# Side-chain substitutions in a nanobody against KLRG1

The nanobody in this study covered a surface of killer cell lectin-like receptor subfamily G member 1 (KLRG1) formed by a charged N-terminal loop, the neighbouring strand, and a largely hydrophobic helix with the loop that follows it. All structures and outcomes described here are predictions from a structural model, plausible but not verified by experiment.

Target sequence: CPDRWMKYGNHCYYFSVEEKDWNSSLEFCLARDSHLLVITDNQEMSLLQVFLSEAFSWIGLRNNSGWRWEDGSPLNFSRISSNSFVQTCGAINKNGLQASSCEVPLHWVCKK

Starting nanobody sequence: EVQLVESGGGLVQAGGSLRLSCVASGIIIRKNIMAWYRQPPGNERDWVATINSSGTVEADSVKGRFTVSRDNAKNTLYLQMNSLEPEDTATYYCWDMDNDIWGQGTLVTVSS

Predicted complex (target, then binder):
Amino acid sequence: CPDRWMKYGNHCYYFSVEEKDWNSSLEFCLARDSHLLVITDNQEMSLLQVFLSEAFSWIGLRNNSGWRWEDGSPLNFSRISSNSFVQTCGAINKNGLQASSCEVPLHWVCKK
Amino acid sequence: EVQLVESGGGLVQAGGSLRLSCVASGIIIRKNIMAWYRQPPGNERDWVATINSSGTVEADSVKGRFTVSRDNAKNTLYLQMNSLEPEDTATYYCWDMDNDIWGQGTLVTVSS
């Protein structure tokens, strides 16, 4: 894995200390041959939540006629909280998934 | 001044044990996400273990052998290393993710 990235299983994870909006977070990950975090199951989610606090982090999850990961798969193992239908980008903290406005600066997680 | 100071490194025979300490001053680490990283000679820093207020996770390469913990009364992070192997030879760093602060490191050398 690149310096400062977390190696777990066959993957490398980057937990940012900075904040960016969702699109800028995606661009950061893409520039490093990675993508915003796509979570495959509850086991992976629980593991990664140890690296998270109350603050939210952007992940590769969007609502485009249903909540879908950026790899195209549907969100099927967890619920996501939302305060408004206009909150179309997904974020995660130590407690779970939350919809937020894509322009809000948050931390982010890259996976590769 | 905010500092993280590692100690407890040294030379140990394969199969042996060491306990590393990381003493924090100028900050309170009780609620922070804290991690251990290691840098083998001539290589990138590899993630070892992470602790937050809810739990811990260890890298696959050290799971079952290394345990991260903290003593909030002493404001100190620990890494218990058992069943040490020559590939565990590295400089070990503690990291406060919330404040983005690294210690100066403590060298661990495992001889065969």

Residues are numbered sequentially along each chain, without an antibody numbering scheme. In the starting complex, the binder's framework met the target's N-terminal region: Arg45 formed a salt bridge with target Asp3, Tyr37 hydrogen-bonded to the backbone of target Arg4, and Trp47 lay against target Met6, Tyr8 and Phe51. The binder's CDR1 and CDR2 loops covered the end of the helix, around target Val50 and Phe51, while CDR3 reached target Val17.

Each mutant was compared with the baseline, the best design up to that point. Substitutions always refer to the binder.

1. Ile33Gln + Glu58Tyr + Ala59Asp was predicted to reduce binding. Ile33, in CDR1, had packed against target Phe51, Leu52 and Ser53. In CDR2, Glu58 had only grazed target Tyr8, and Ala59 had no steady partner. The mutant could not be placed on the target with confidence, so its contacts were unknown. A polar amide may have suited the hydrophobic site at 33 poorly, although the other substitutions could also have contributed. The starting design remained the baseline.

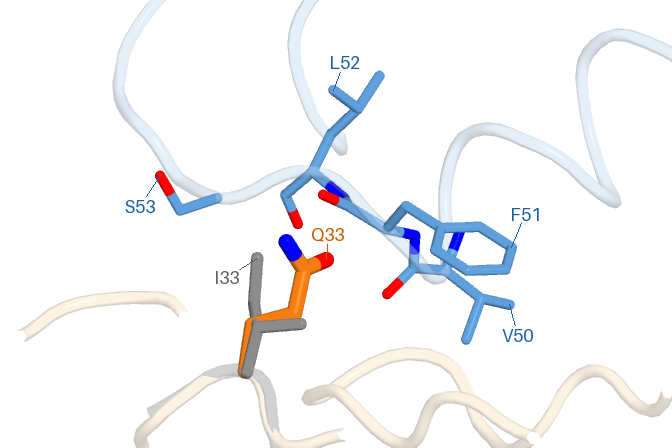
Ile33Gln, overlaid on the baseline pose near target Val50, Phe51, Leu52 and Ser53, with the old side chain in gray, the new one in orange and target residues in blue. Only one of the repeated predictions is pictured each time, with dashes for its possible hydrogen bonds; only those that persist from model to model count as bonds in the text.

2. The binder carrying Gly55Val + Val57Tyr was predicted to underperform the baseline. In CDR2, Gly55 had brushed target Val50, and Val57 had rested on target Leu47 and Val50. No reliable complex emerged. Both substitutions added bulk beside the helix, so crowding was one possible cause, and neither was kept.

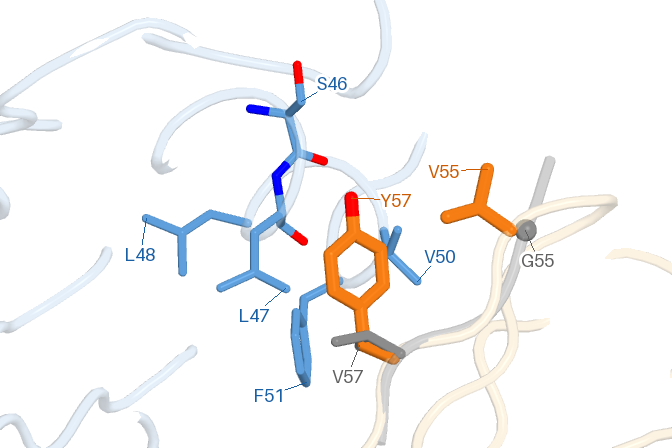
Gly55Val + Val57Tyr, overlaid on the baseline pose beside target Leu47, Val50 and Phe51.

3. The model suggested that Ile33Thr + Asn52Gln + Val57Ile hindered recognition of the target. Asn52, in CDR2, had lain against target Val50 and hydrogen-bonded to its backbone. Glutamine retains the amide but carries it one methylene farther out, which may have spoiled that geometry. The hydrophobic contacts at 33 and 57 were altered too, and with the mutant's position uncertain, the effects could not be separated. The baseline stood.

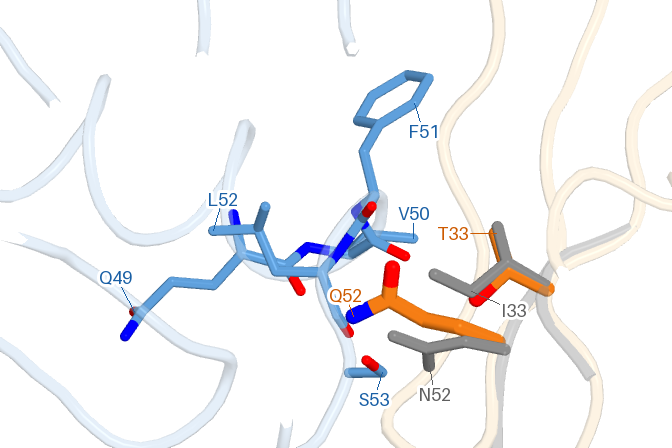
Asn52Gln and Ile33Thr, overlaid on the baseline pose near target Gln49 to Ser53.

4. Ile33Val + Glu58Asp boosted predicted binding by a large margin. Each side chain lost one carbon and kept its chemical character. Val33 still packed against target Phe51, Leu52 and Ser53, and Asp58, like the glutamate, only skimmed target Tyr8. Nearby, binder Thr50 gained a contact with target Val50. The shorter side chains may have let the binder settle closer to the helix, but neither could be credited alone. This mutant became the baseline.

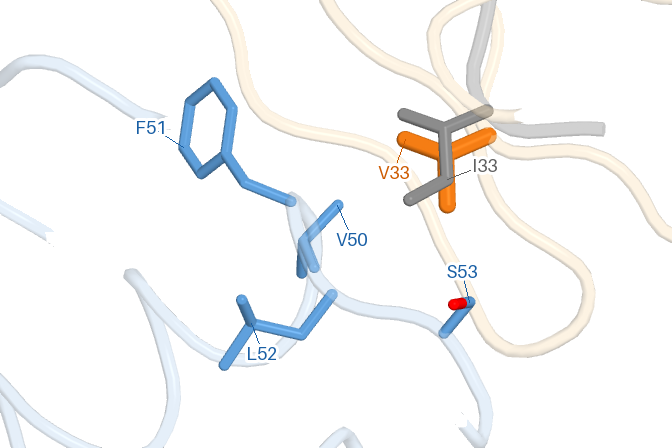
Ile33Val beside target Val50, Phe51, Leu52 and Ser53.

5. With Asn52Arg + Asp98Leu, the binder was expected to fall far short of the baseline. Asn52 was by now hydrogen-bonded to the backbone of target Gln49 and Val50, whereas Asp98, in CDR3, made only glancing contact with target Ser53. The mutant had no well-defined binding mode. A long, charged arginine would probably struggle to reproduce the close backbone interactions of a short amide, though the leucine might have shared responsibility. Both were discarded.

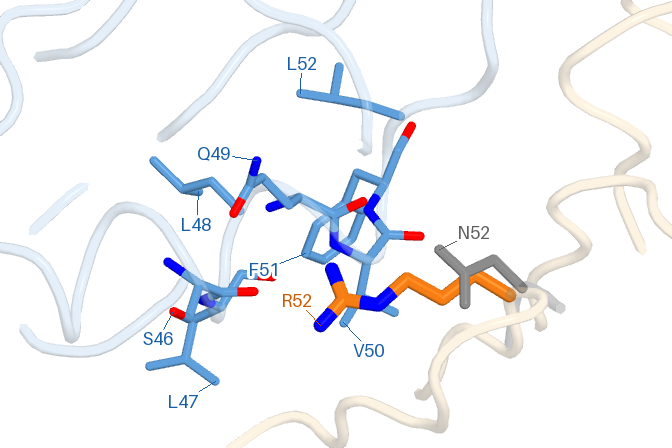
Asn52Arg, overlaid on the baseline pose along target Ser46 to Leu52.

6. According to the model, Thr50Val + Asn52Asp strongly hindered recognition. Binder Thr50, in CDR2, had packed against target Val50 and Phe51. Both substitutions roughly preserved shape, yet the resulting complex was unreliable. Valine lacks the threonine hydroxyl, and aspartate replaces the asparagine's hydrogen-bond donor with a negative charge, a poor partner for backbone carbonyls. Either could explain the loss, and the baseline was retained.

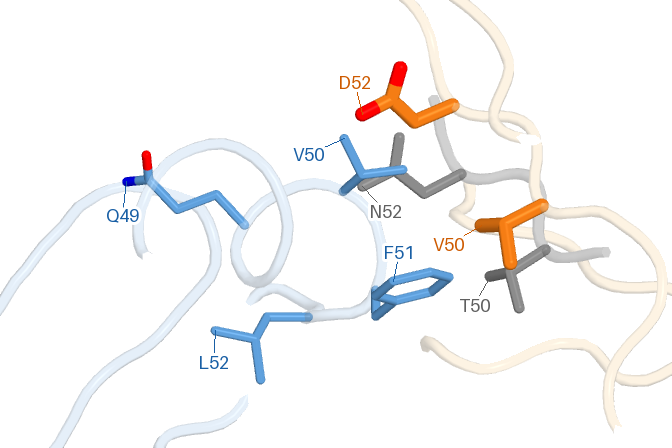
Thr50Val + Asn52Asp beside target Gln49, Val50, Phe51 and Leu52.

7. Asp58Gly + Asp100Ser was predicted to reduce binding sharply. Asp58 had been at the margin of target Tyr8, and Asp100, in CDR3, had lain against target Val17. The model found no dependable placement for the mutant. Those modest contacts did not readily explain so large an effect, though the aspartates may have helped shape their loops. Both stayed in the baseline.

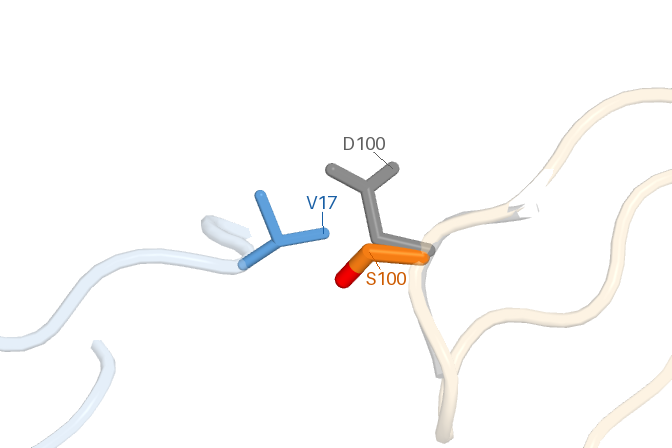
Asp100Ser, overlaid on the baseline pose next to target Val17.

8. The binder bearing Asp58Gly + Trp95Asp was predicted to perform far below the baseline. Trp95, at the base of CDR3, had packed against both target Arg4 and Val17. Aspartate could in principle pair with the arginine, but it cannot replace the broad surface of an indole ring. No convincing complex formed. Because Asp58Gly was also present, as in the preceding mutant, the tryptophan's importance remained an inference. The mutant was set aside.

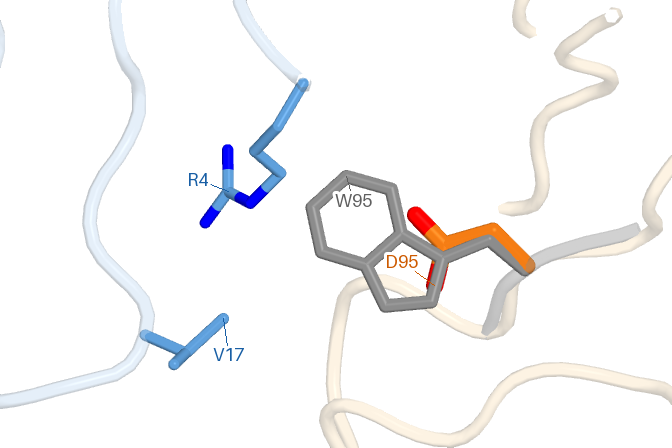
Trp95Asp, overlaid on the baseline pose near target Arg4 and Val17.

9. The model indicated that Ser54Thr + Asp98Asn enhanced recognition. Position 54, in CDR2, had no steady contact before or after, and Asn98 grazed target Ser53 just as the aspartate had. The contacts therefore did not account for the gain. Removing a negative charge at the rim or adjusting the shape of CDR2 might have helped. Both substitutions entered the baseline.

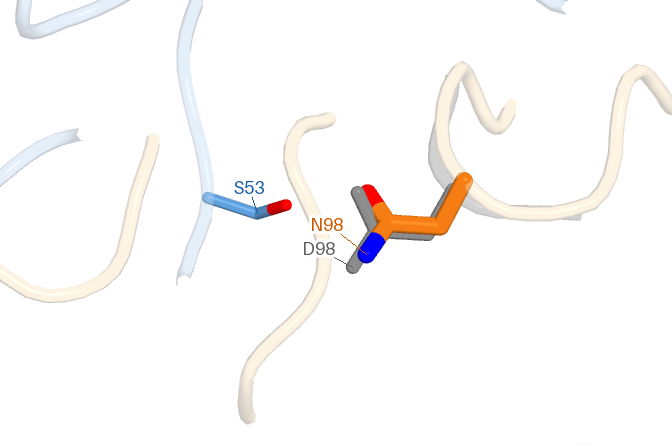
Asp98Asn next to target Ser53.

10. Val33Thr + Val57Leu greatly reduced predicted binding. Thr33 kept the contact with target Phe51 but lost those with Leu52 and Ser53. Val57 had been packing against target Tyr8, Leu47, Val50 and Phe51, and Leu57 held all of these except Phe51. Binder Thr50 also lost touch with target Val50. Added polarity at 33 and a longer, differently branched side chain at 57 appeared together to loosen the fit around the helix, and both valines were retained.

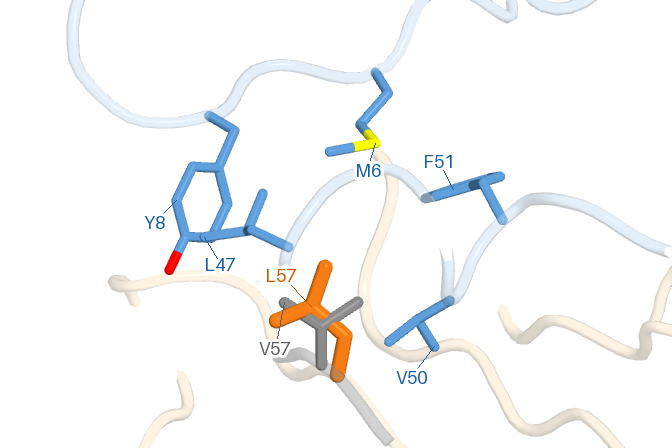
Val57Leu among target Met6, Tyr8, Leu47, Val50 and Phe51.

11. The binder carrying Ser53Gly + Gly55Glu + Thr56Asn was predicted to outperform the baseline. In this stretch of CDR2, Gly53 gave up the serine's hydrogen bond to target Lys94, and Asn56 lost the threonine's slight contact with target Val50. Glu55, however, packed against that valine, presumably through its methylene groups, where glycine had merely brushed it.

The effects spread to other residues. Binder Asn52 exchanged its hydrogen bond to the backbone of target Gln49 for one to Leu52, and framework Trp102 came to rest on target Arg4. Binder Val33 lost contact with target Leu52, as did binder Thr50 with target Val50. The gain thus seemed to reflect a reseating of the binder, and all three substitutions were carried forward.

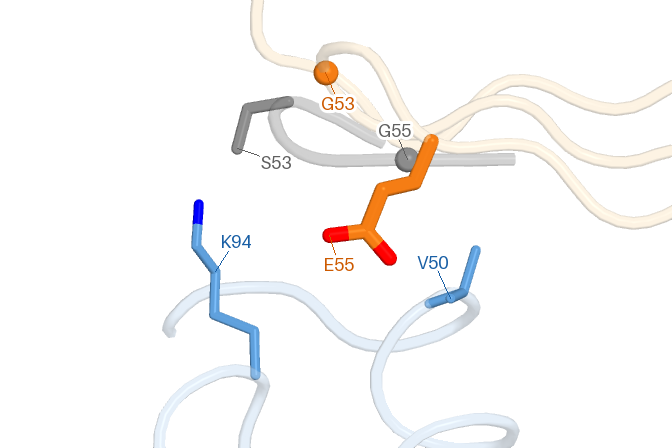
Ser53Gly and Gly55Glu, with target Val50 and Lys94.

12. The model suggested that Val33Ile + Met97Ala severely hindered recognition. Val33 had packed against target Phe51 and Ser53, whereas the restored isoleucine met Leu52 and Ser53 and missed Phe51. In CDR3, Met97 had lightly touched target Val17, Phe51 and Ser53, and alanine reached only Val17. Both positions therefore withdrew from Phe51, a plausible cause of the loss. Since isoleucine had reached that ring in the starting design, its fit probably depended on its surroundings. The baseline was unchanged.

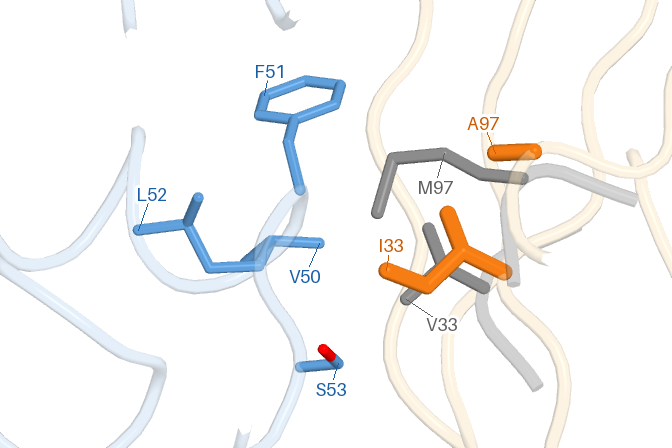
Val33Ile and Met97Ala, with target Val50, Phe51, Leu52 and Ser53.

13. Val33Leu + Thr50Asp + Asp100Tyr was expected to weaken binding greatly. Binder Val33 and Thr50 had both rested on target Phe51, and Asp100 on target Val17. The mutant's orientation was left unresolved. A carboxylate against the phenyl ring would probably be costly to bury, and the larger side chains at 33 and 100 may have added crowding. None was adopted.

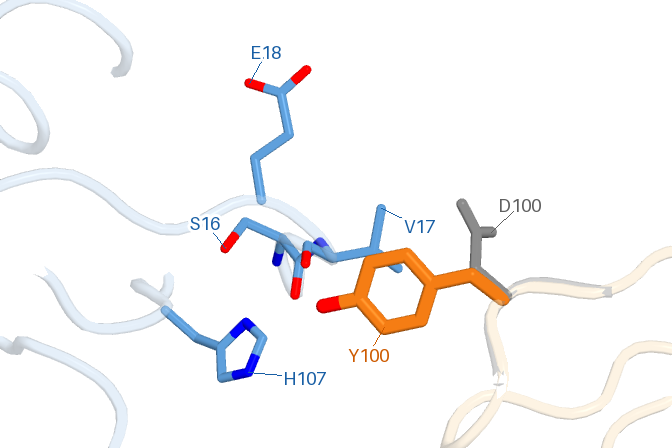
Asp100Tyr, overlaid on the baseline pose near target Ser16, Val17, Glu18 and His107.

14. With Asn98His + Asp100Gly, the binder was predicted to underperform the baseline by a wide margin. The substitutions put a ring at the light contact with target Ser53 and removed the side chain that had met target Val17. No trustworthy complex was obtained. A change in the conformation of CDR3 was one possible explanation, and the baseline was kept.

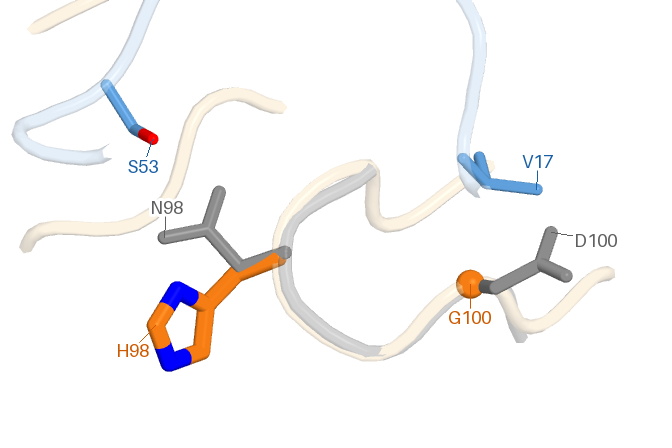
Asn98His + Asp100Gly, overlaid on the baseline pose with target Val17 and Ser53.

15. In the model, Glu55Pro + Asp100Tyr strongly impaired recognition. Glu55 had packed against target Val50, and proline would both shorten that side chain and constrain the CDR2 backbone. Tyrosine again introduced a large ring where Asp100 had met target Val17. The mutant could not be positioned reliably, so the cause was uncertain, and neither substitution was retained.

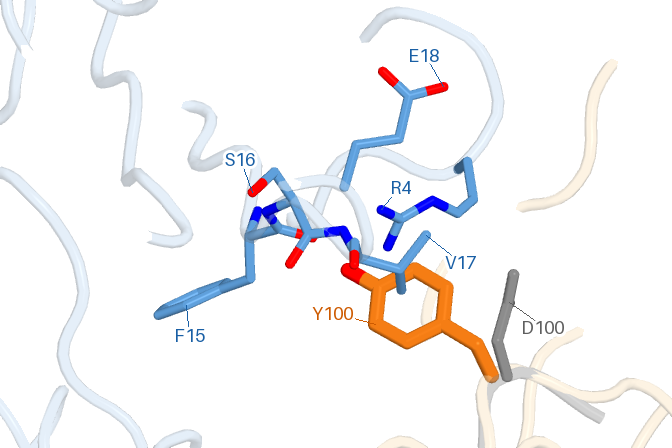
Asp100Tyr, overlaid on the baseline pose near target Arg4, Phe15, Val17 and Glu18.

16. Glu55Gly + Asp100Ser cut predicted binding sharply. It removed the side chain resting on target Val50 and shortened the one on target Val17, leaving no credible binding mode. Glycine had served at 55 in earlier baselines, which cast some suspicion on Asp100Ser, although the neighbouring CDR2 residues had since changed. The baseline stood.

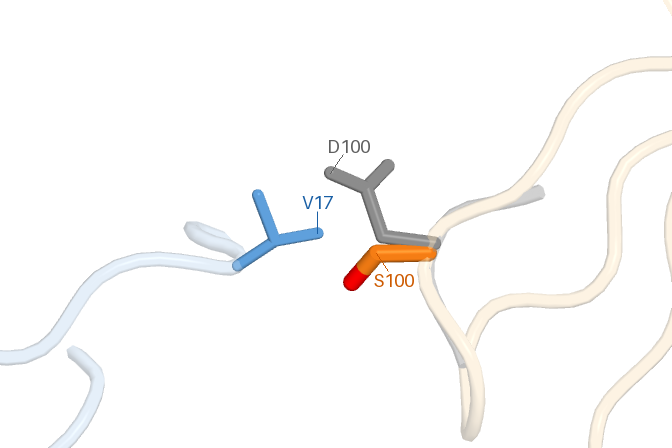
Asp100Ser, overlaid on the baseline pose beside target Val17.

The best design overall was mutant 11, which carried Ile33Val + Ser53Gly + Ser54Thr + Gly55Glu + Thr56Asn + Glu58Asp + Asp98Asn. Its interface was modelled with confidence, and it was predicted to bind far better than the starting nanobody.

Final nanobody sequence: EVQLVESGGGLVQAGGSLRLSCVASGIIIRKNVMAWYRQPPGNERDWVATINGTENVDADSVKGRFTVSRDNAKNTLYLQMNSLEPEDTATYYCWDMNNDIWGQGTLVTVSS

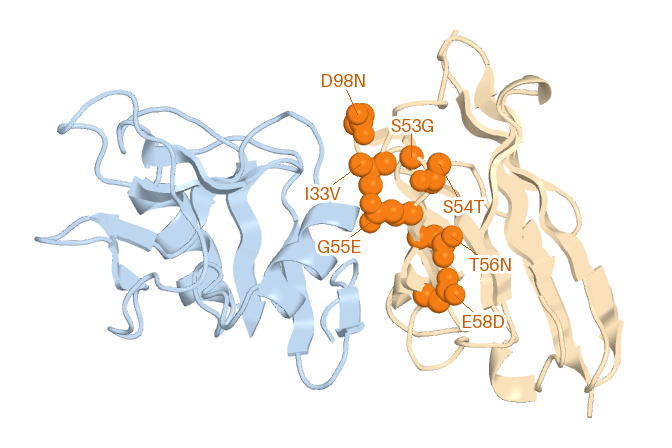
The whole final complex, with the target in pale blue, the binder in pale orange and the side chains that differ from the start as orange spheres.

Because substitutions were always made in groups, preferences at single positions remained inferences. Around target Val50 and Phe51, the predictions favored compact binder side chains: valine at 33 and 57, threonine at 50, and asparagine at 52 to hydrogen-bond with the target backbone. Glutamate at 55 added packing at the edge of this patch. On the target's N-terminal side, the modelled interface rested on binder Arg45 pairing with Asp3, on the aromatic Tyr37, Trp95 and Trp102 meeting Arg4, and on Trp47 covering Met6, Tyr8 and Phe51. Of these binder residues, only Trp95 was ever varied.

The predictions also favored keeping binder Trp95 and Asp100 against target Val17. Every mutant that replaced Asp100, whether with a smaller or a larger residue, fared far worse. The changes to avoid were added bulk or polarity at 33, added bulk at 57, charge at 50 or 52, and loss of packing on target Phe51. The predicted gains came from conservative substitutions and from remodelling the rim of CDR2 while that packing was preserved.